# A helical minibinder against PARK2 co-regulated

The starting design is an 89-residue minibinder that lays helices 1 and 3 against its target, the PARK2 co-regulated protein. All structures and binding outcomes here come from prediction, not measurement.

Target sequence: MVEIEKLDYHHYLPLFFDGLCDTTHPYDFFARQGIHDMLEHGGMKILPVIPQLIIPIKNALNTRNKQIICTTLKVLQHLVVSADMVGEALVPYYRQILPVLNIFKNVNVNTGDGIDYSQQKRENIGDLIQETLEIFELYGGEDAFINIKYMIPTYESCIYN

Starting design: SAEERRRELLEKLRELKRFFKRFLRKNRGKLEEEQAEEIEEYIEEVDRAIERLERGGNSEIILEIYLVVAELMERRKKILKEIEERRRR

Structure prediction before any mutation:
């Protein structure tokens, strides 16, 4: 029986995050499942690893591949809530990971007339970006909003004021 | 359900076994003997993971399987890089 508390998170968590860019079937399935399980069980082991996850996250987002980006955004939402202080720990890294999202947040704005049937089956990356940034704001502490706003000027806060 | 998740993981492991068999077949002329033997060991490790999961898959066994798969794919990437470096000479 493997004791997850003795698992080397500094080795394995970044290894799985590197897999976010890898579309090789079936490894894409295993990488995503490994991330999920490590974040669910990692507890206090997650926070010290955050600096090592930044490059894998940046690389995944900079692929400009919609499916990789959507998966990565969902992983980031899970990461932020996976352990105490993780959201705050990400704030210094926003300038490395957020800027590429401007490309997709602005492009995916529907004017709201509601007539574009060609997109009815598609995941809305703009909504996912907004959702992710709201979670970043909620868990990132006092400095989160202003640092998100610097990187994504169109972001509107989900919190009062 | 738990049984549906276990069956899905088993199917993915069988796909991974086929993946490594195809990788070995397609690259055998480009591989050193030791690299080919290493890939054959990967296939055996996948078979052991399948056997463990068939006997009973709790969360710890499943996580161990993911770790094994991650290591195997990383080792494969190293082999691909070595093949590419030899090709450029």
């Amino acid at each position: 029986m493997v004791e997850i508390e003795k698992l080397d998170y500094h080795h394995y968590l970044p290894l799985f995050f590197d897999g976010l860019c890898d579309t090789t079937h079936p490894y894409d399935f295993f990488a995503r499942q490994g991330i999920h399980d490590m974040l669910e069980h990692g507890g206090m082991k997650i926070l010290p690893v955050i600096p090592q996850l930044i490059i894998p996250i940046k690389n995944a987002l900079n692929t400009r591949n919609k499916q990789i980006i959507c998966t990565t955004l969902k992983v980031l939402q899970h990461l932020v809530v996976s352990a105490d202080m993780v959201g705050e720990a990400l704030v210094p890294y926003y300038r490395q990971i957020l800027p590429v999202l401007n490309i997709f947040k602005n492009v995916n704005v529907n004017t709201g007339d509601g007539i574009d049937y060609s997109q009815q089956k598609r995941e809305n990356i703009g909504d996912l970006i907004q959702e992710t940034l709201e979670i970043f704001e909620l868990y990132g502490g006092e400095d989160a909003f202003i640092n998100i706003k610097y990187m994504i000027p169109t972001y509107e806060s989900c919190i009062y004021n | 359900s738990a049984e549906e998740r276990r069956r899905e993981l088993l199917e993915k492991l069988r796909e991974l076994k086929r993946f490594f068999k195809r990788f070995l077949r397609k690259n055998r002329g480009k591989l050193e003997e030791e690299q080919a033997e290493e890939i054959e060991e990967y296939i055996e490790e996948v078979d052991r993971a399948i056997e463990r999961l068939e006997r009973g898959g709790n969360s710890e066994i499943i996580l161990e399987i993911y770790l094994v798969v991650a290591e195997l794919m990383e080792r494969r990437k190293k082999i691909l890089k070595e093949i590419e470096e030899r090709r450029r000479r």

Helix 1 covers the target's Pro26, Phe29 and Phe30. Helix 3 runs from the target's N-terminus, past its Tyr12, Leu15 and Phe16, to its Asp22 and Tyr27. Each mutant is made from, and compared with, the parent: the best binder so far.

## Phe19Gln/Val69Ile

Binder Phe19 rests on target Thr24 and Pro26, and Val69 on target Tyr27 and Phe30. With both mutations, the predicted verdict for binding is impairment. Gln19 trades its packing for a hydrogen bond to the target's His25 backbone, and Ile69 keeps only Phe30. Lost nonpolar contact at either site could be responsible.

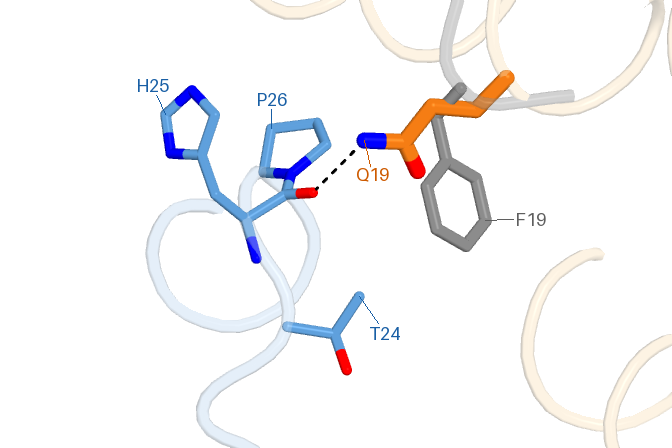
Phe19Gln beside target Thr24, His25 and Pro26, with the old side chain gray, the new one orange and target residues blue. Only one of the repeated predictions is pictured each time, with dashes for its possible hydrogen bonds; a bond that most other predictions lack is treated as absent in the text.

## Ser59Asp

Ser59, on binder helix 3, has no steady contact with the target. If Ser59Asp is applied, binding is expected to stay about flat. The aspartate also finds no partner, which probably explains the indifference. The parent is kept.

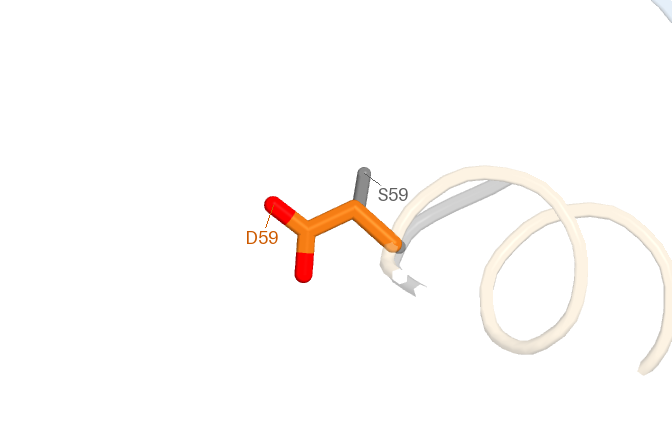
Ser59Asp, with no target residue close enough to draw.

## Glu64Leu

Binder Glu64 lies against target Val2 and hydrogen-bonds to its backbone. The model suggests that Glu64Leu leaves affinity lower than before. Leucine cannot form that bond and makes no lasting contact, so the target's N-terminus seems to suit a polar partner here.

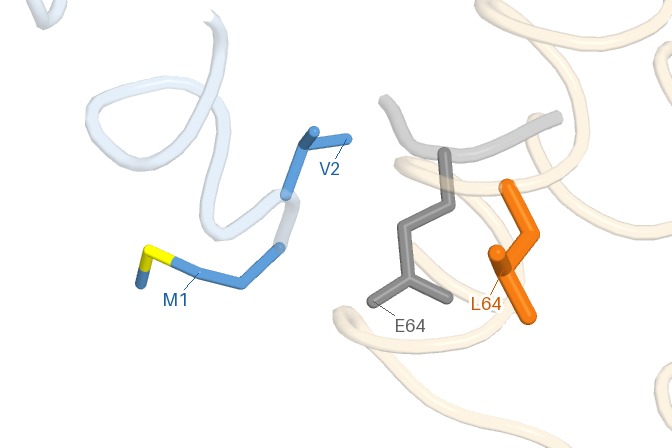
Glu64Leu near target Met1 and Val2.

## Glu71Arg/Lys77Phe

Binder Glu71 hydrogen-bonds to target His11 and Tyr12, while Lys77 forms a salt bridge with target Asp22. The computed verdict for this pair is impairment. Arg71 retains Tyr12 but loses His11, and Phe77 engages nothing steadily. Either missing polar interaction may account for the drop.

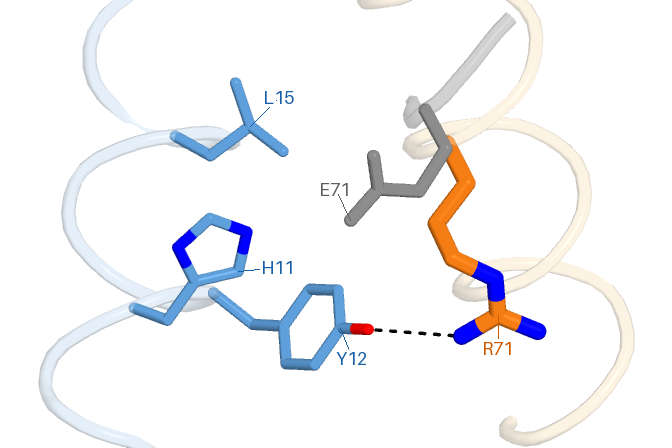
Glu71Arg with target His11, Tyr12 and Leu15.

## Glu8Tyr/Glu71Pro

Binder Glu8 touches target Phe29, and Glu71 bonds to target His11 and Tyr12. If these mutations are applied, predicted binding goes down sharply. Tyr8 still meets Phe29, but Pro71 only grazes target Tyr12 and Leu15. Proline is the likelier culprit, since it removes the hydrogen bonds and tends to distort helices, though it is not tested alone.

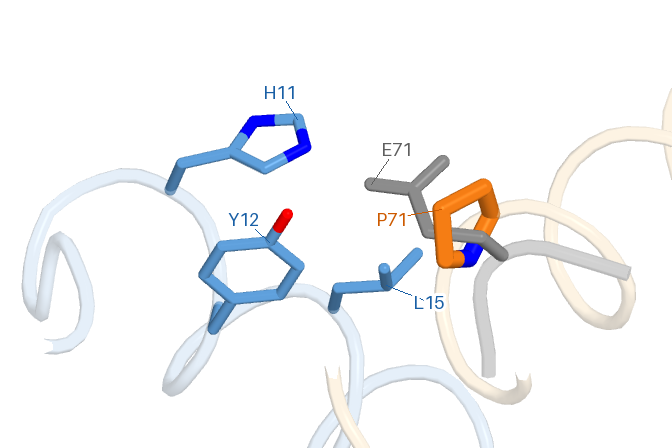
Glu71Pro with target His11, Tyr12 and Leu15.

## Lys12Trp/Lys77Tyr

Binder Lys12 lies across target Phe29 and Phe30, and Lys77 pairs with target Asp22. The model suggests that this mutant has lower affinity than the parent. Trp12 extends its reach to target His25 and Pro26, while Tyr77 offers Asp22 a neutral hydrogen bond. The broader contact may not make up for the lost charge pairing.

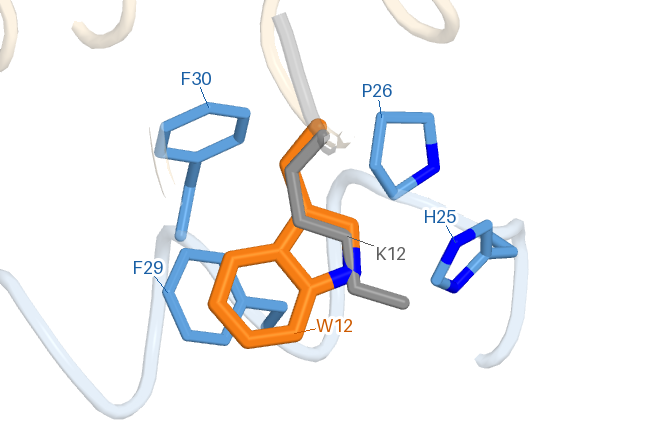
Lys12Trp with target His25, Pro26, Phe29 and Phe30.

## Lys77Tyr

Here only Lys77, the binder's partner for target Asp22, changes. The predicted verdict is impairment. Tyr77 holds no steady contact this time, and binder Glu64 lets go of target Val2. This mutation is costly even without Trp12, and all the aromatic replacements at 77 are consistent with the salt bridge being useful.

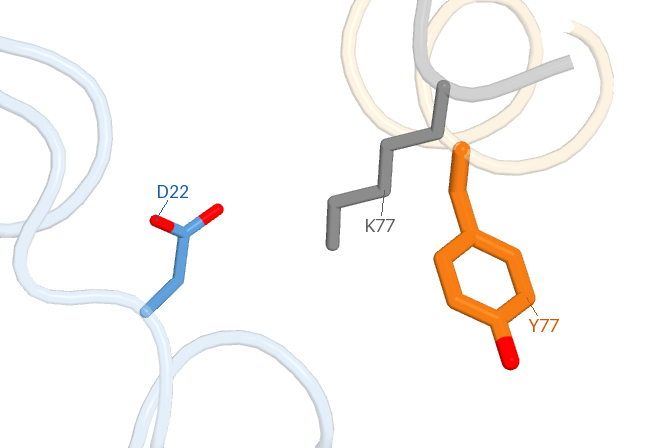
Lys77Tyr near target Asp22.

## Met73Lys

Binder Met73 sits against target Thr24 and Tyr27. If Met73Lys is applied, binding is predicted to go down. Lys73 keeps Tyr27 and gains a salt bridge to target Asp22, but leaves Thr24, and binder Glu64 and Glu71 each lose hydrogen bonding. This site probably prefers a nonpolar side chain, even with an acid within reach.

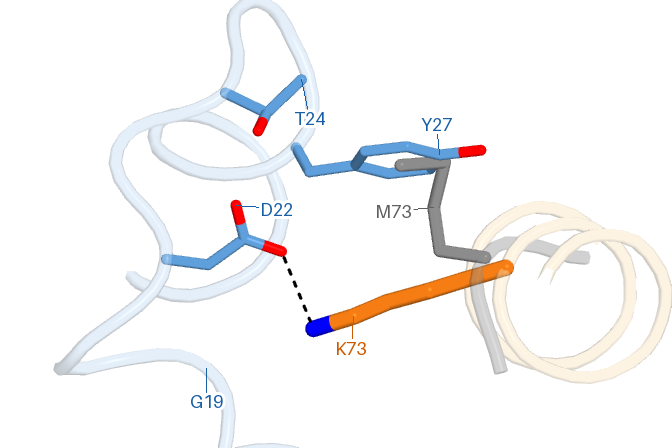
Met73Lys with target Gly19, Asp22, Thr24 and Tyr27.

## Leu9Gln/Glu64His

Binder Leu9 contacts target Phe30, and Glu64 holds the backbone of target Val2. The model suggests that these mutations leave affinity far lower than before. Neither new residue stays in touch with the target. Losing a hydrophobic contact on one helix and a hydrogen bond on the other plausibly compounds the damage.

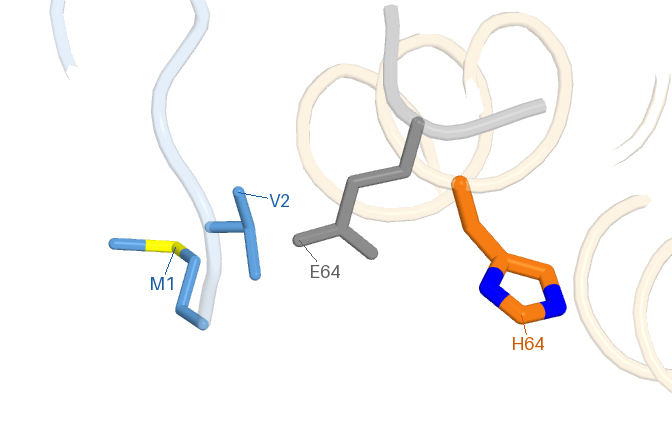
Glu64His near target Met1 and Val2.

## Leu67Met/Glu74Gly

Binder Leu67 nestles among target Leu7, Tyr12 and Phe16, and Glu74 leans on target Leu15. For this mutant, the computed verdict is impairment. Met67 no longer reaches Phe16, and Gly74 has no side chain to offer Leu15. Thinner packing, or glycine's tendency to loosen a helix, could explain it.

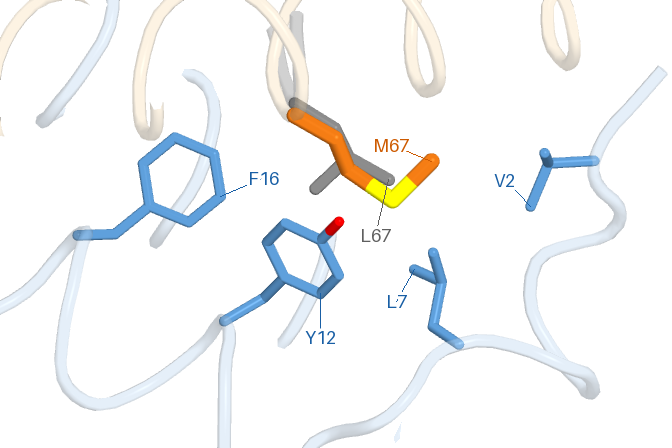
Leu67Met with target Val2, Leu7, Tyr12 and Phe16.

## Glu8Lys

Binder Glu8 lies against target Phe29. If Glu8Lys is applied, predicted binding stays roughly flat, and the parent is retained. Lysine makes the same contact, suggesting that the ring meets the side chain's hydrocarbon stem and is indifferent to the charge.

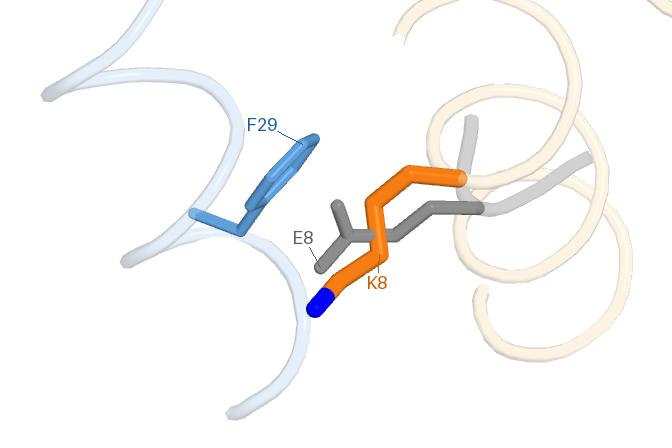
Glu8Lys beside target Phe29.

## Tyr66Leu/Met73Ile

Binder Tyr66 spans target Phe16, Phe30, Gln33, Gly34 and Asp37, while Met73 meets target Thr24 and Tyr27. The model suggests that this pair leaves affinity higher than before, and the mutant becomes the parent.

Leu66 touches just Gln33 and Asp37, and Ile73 contacts Tyr27 and Phe30. Binder Arg5 gains a hydrogen bond to target Gln33. The compact nonpolar side chains may let the helices seat better, but neither mutation can be credited separately.

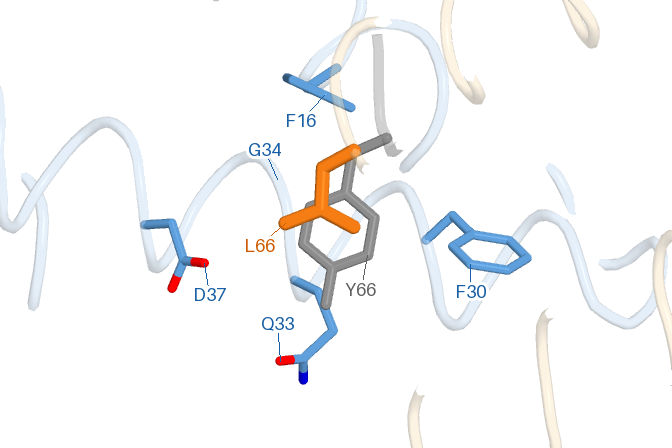
Tyr66Leu with target Phe16, Phe30, Gln33, Gly34 and Asp37.

## Gln35Glu/Val69Ala

Gln35, on binder helix 2, has no steady target contact, and Val69 now touches only target Phe30. The predicted verdict on changing both is impairment. Glu35 remains out of contact and Ala69 still meets Phe30, so the contacts give no clear explanation. Alanine may fill the space less well, though the added charge could also matter.

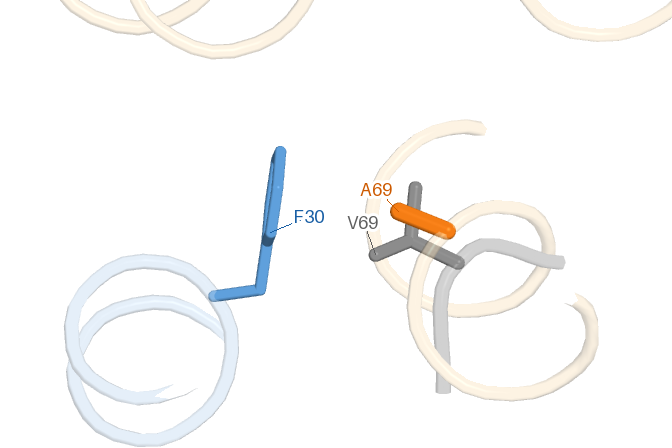
Val69Ala beside target Phe30.

## Ile73Phe

The parent's Ile73 contacts target Tyr27 and Phe30. If Ile73Phe is applied, binding is expected to go up, and this mutation is carried forward. Phe73 touches only Tyr27, which binder Val69 also regains, while binder Leu9 shifts from target Phe30 to Phe29. An aromatic ring probably complements the tyrosine better than an aliphatic or charged chain does.

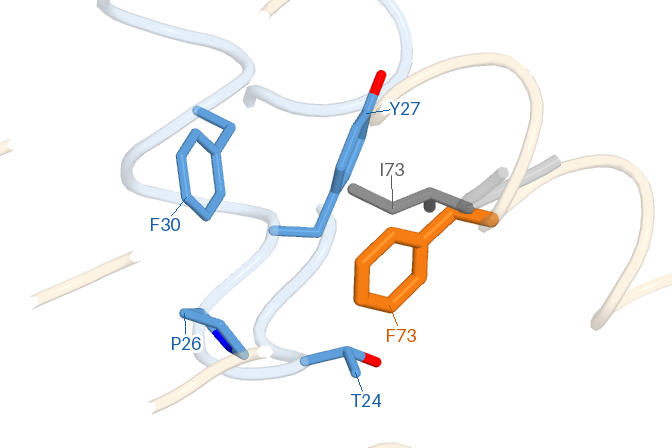
Ile73Phe with target Thr24, Pro26, Tyr27 and Phe30.

## Leu67Ala/Glu74Ser

Binder Leu67 fills the space between target Leu7, Tyr12 and Phe16, and Glu74 covers target Leu15. The model suggests that these mutations leave affinity below the parent's. Ala67 reaches only Tyr12, and Ser74 merely brushes Leu15. As in the earlier mutant at these positions, the likely cost is a less covered hydrophobic patch, with each mutation's share unknown.

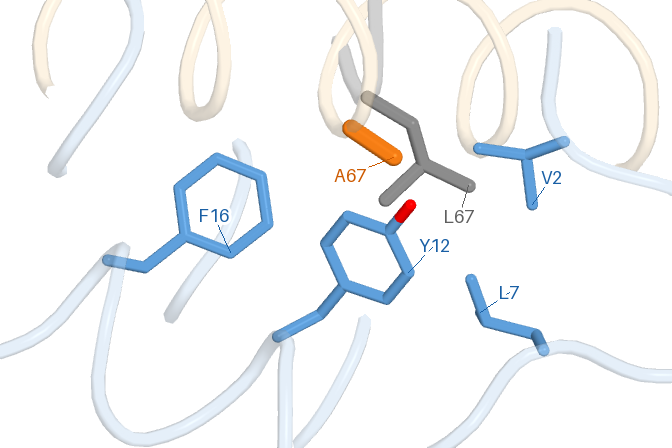
Leu67Ala with target Val2, Leu7, Tyr12 and Phe16.

## Leu66Val

In the current parent, Leu66 contacts target Phe30 and Gln33. If Leu66Val is introduced, the predicted verdict is severe impairment. Val66 keeps both and adds target Phe16, but binder Arg5 loses its bond to Gln33 and Val69 loses target Tyr27. The shorter, β-branched valine is less at home in a helix and may disturb how its neighbors sit.

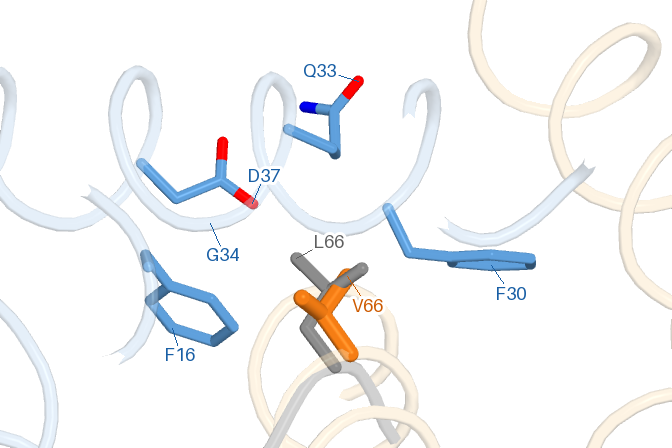
Leu66Val with target Phe16, Phe30, Gln33, Gly34 and Asp37.

## Arg52Leu

Arg52, on binder helix 2, makes no lasting contact with the target. If Arg52Leu is applied, computed binding stays about flat, so the parent stands. Leu52 is likewise clear of the target, and a new contact between binder Leu66 and target Asp37 brings no evident benefit.

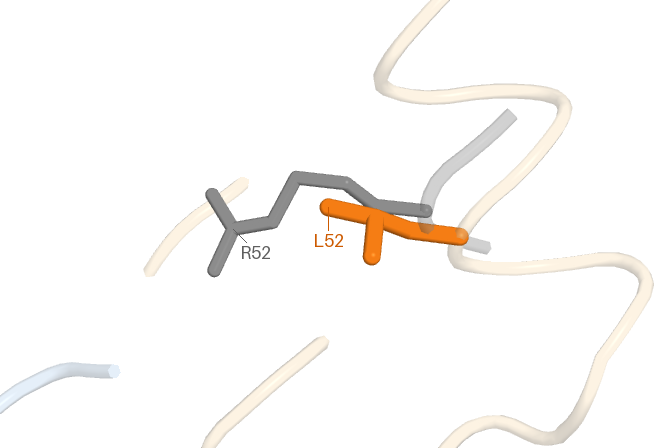
Arg52Leu, with no target residue close enough to draw.

## The resulting design

The best design carries Tyr66Leu/Met73Phe, the phenylalanine arriving by way of isoleucine. It is predicted to bind far better than the start, with a confidently modelled interface.

Final sequence: SAEERRRELLEKLRELKRFFKRFLRKNRGKLEEEQAEEIEEYIEEVDRAIERLERGGNSEIILEILLVVAELFERRKKILKEIEERRRR

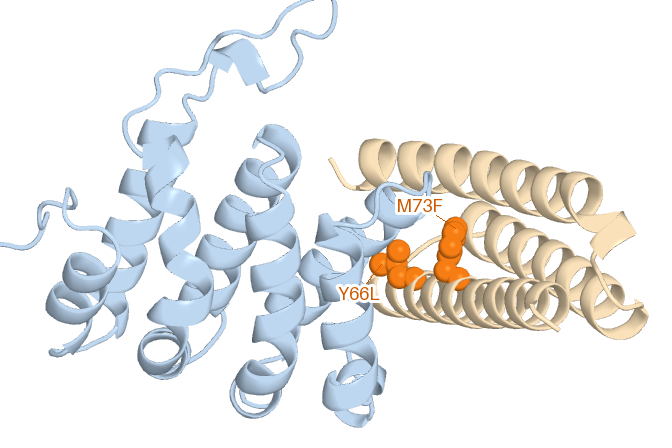
The whole final complex, with the target pale blue, the binder pale orange and side chains that differ from the start as orange spheres.

## What this target wants from a binder

The predictions favor a well-fitted nonpolar face on helix 3: leucine at 66 against target Phe30 and Gln33, and phenylalanine at 73 against target Tyr27. They also favor keeping binder Leu67 among target Leu7, Tyr12 and Phe16, and Val69 against target Tyr27 and Phe30, though these were only changed in double mutants. On helix 1, binder Leu9, Lys12, Leu13, Leu16 and Phe19 cover the target's Pro26, Phe29 and Phe30.

Around this core, binder Glu71 hydrogen-bonds to target His11 and Tyr12, Arg5 engages target Gln33 and Asp37, and Glu74 shields target Leu15. Glu64 and Lys77 are favored over the replacements tried, although neither shows a steady contact in the final model. Positions 8, 52 and 59 tolerate the single mutations made there.

The predictions argue against valine at 66, lysine at 73, aromatics at 77 and, less directly, proline or glycine along helix 3. Extra contacts alone are a poor guide to modelled affinity here, and side-chain fit appears to matter more.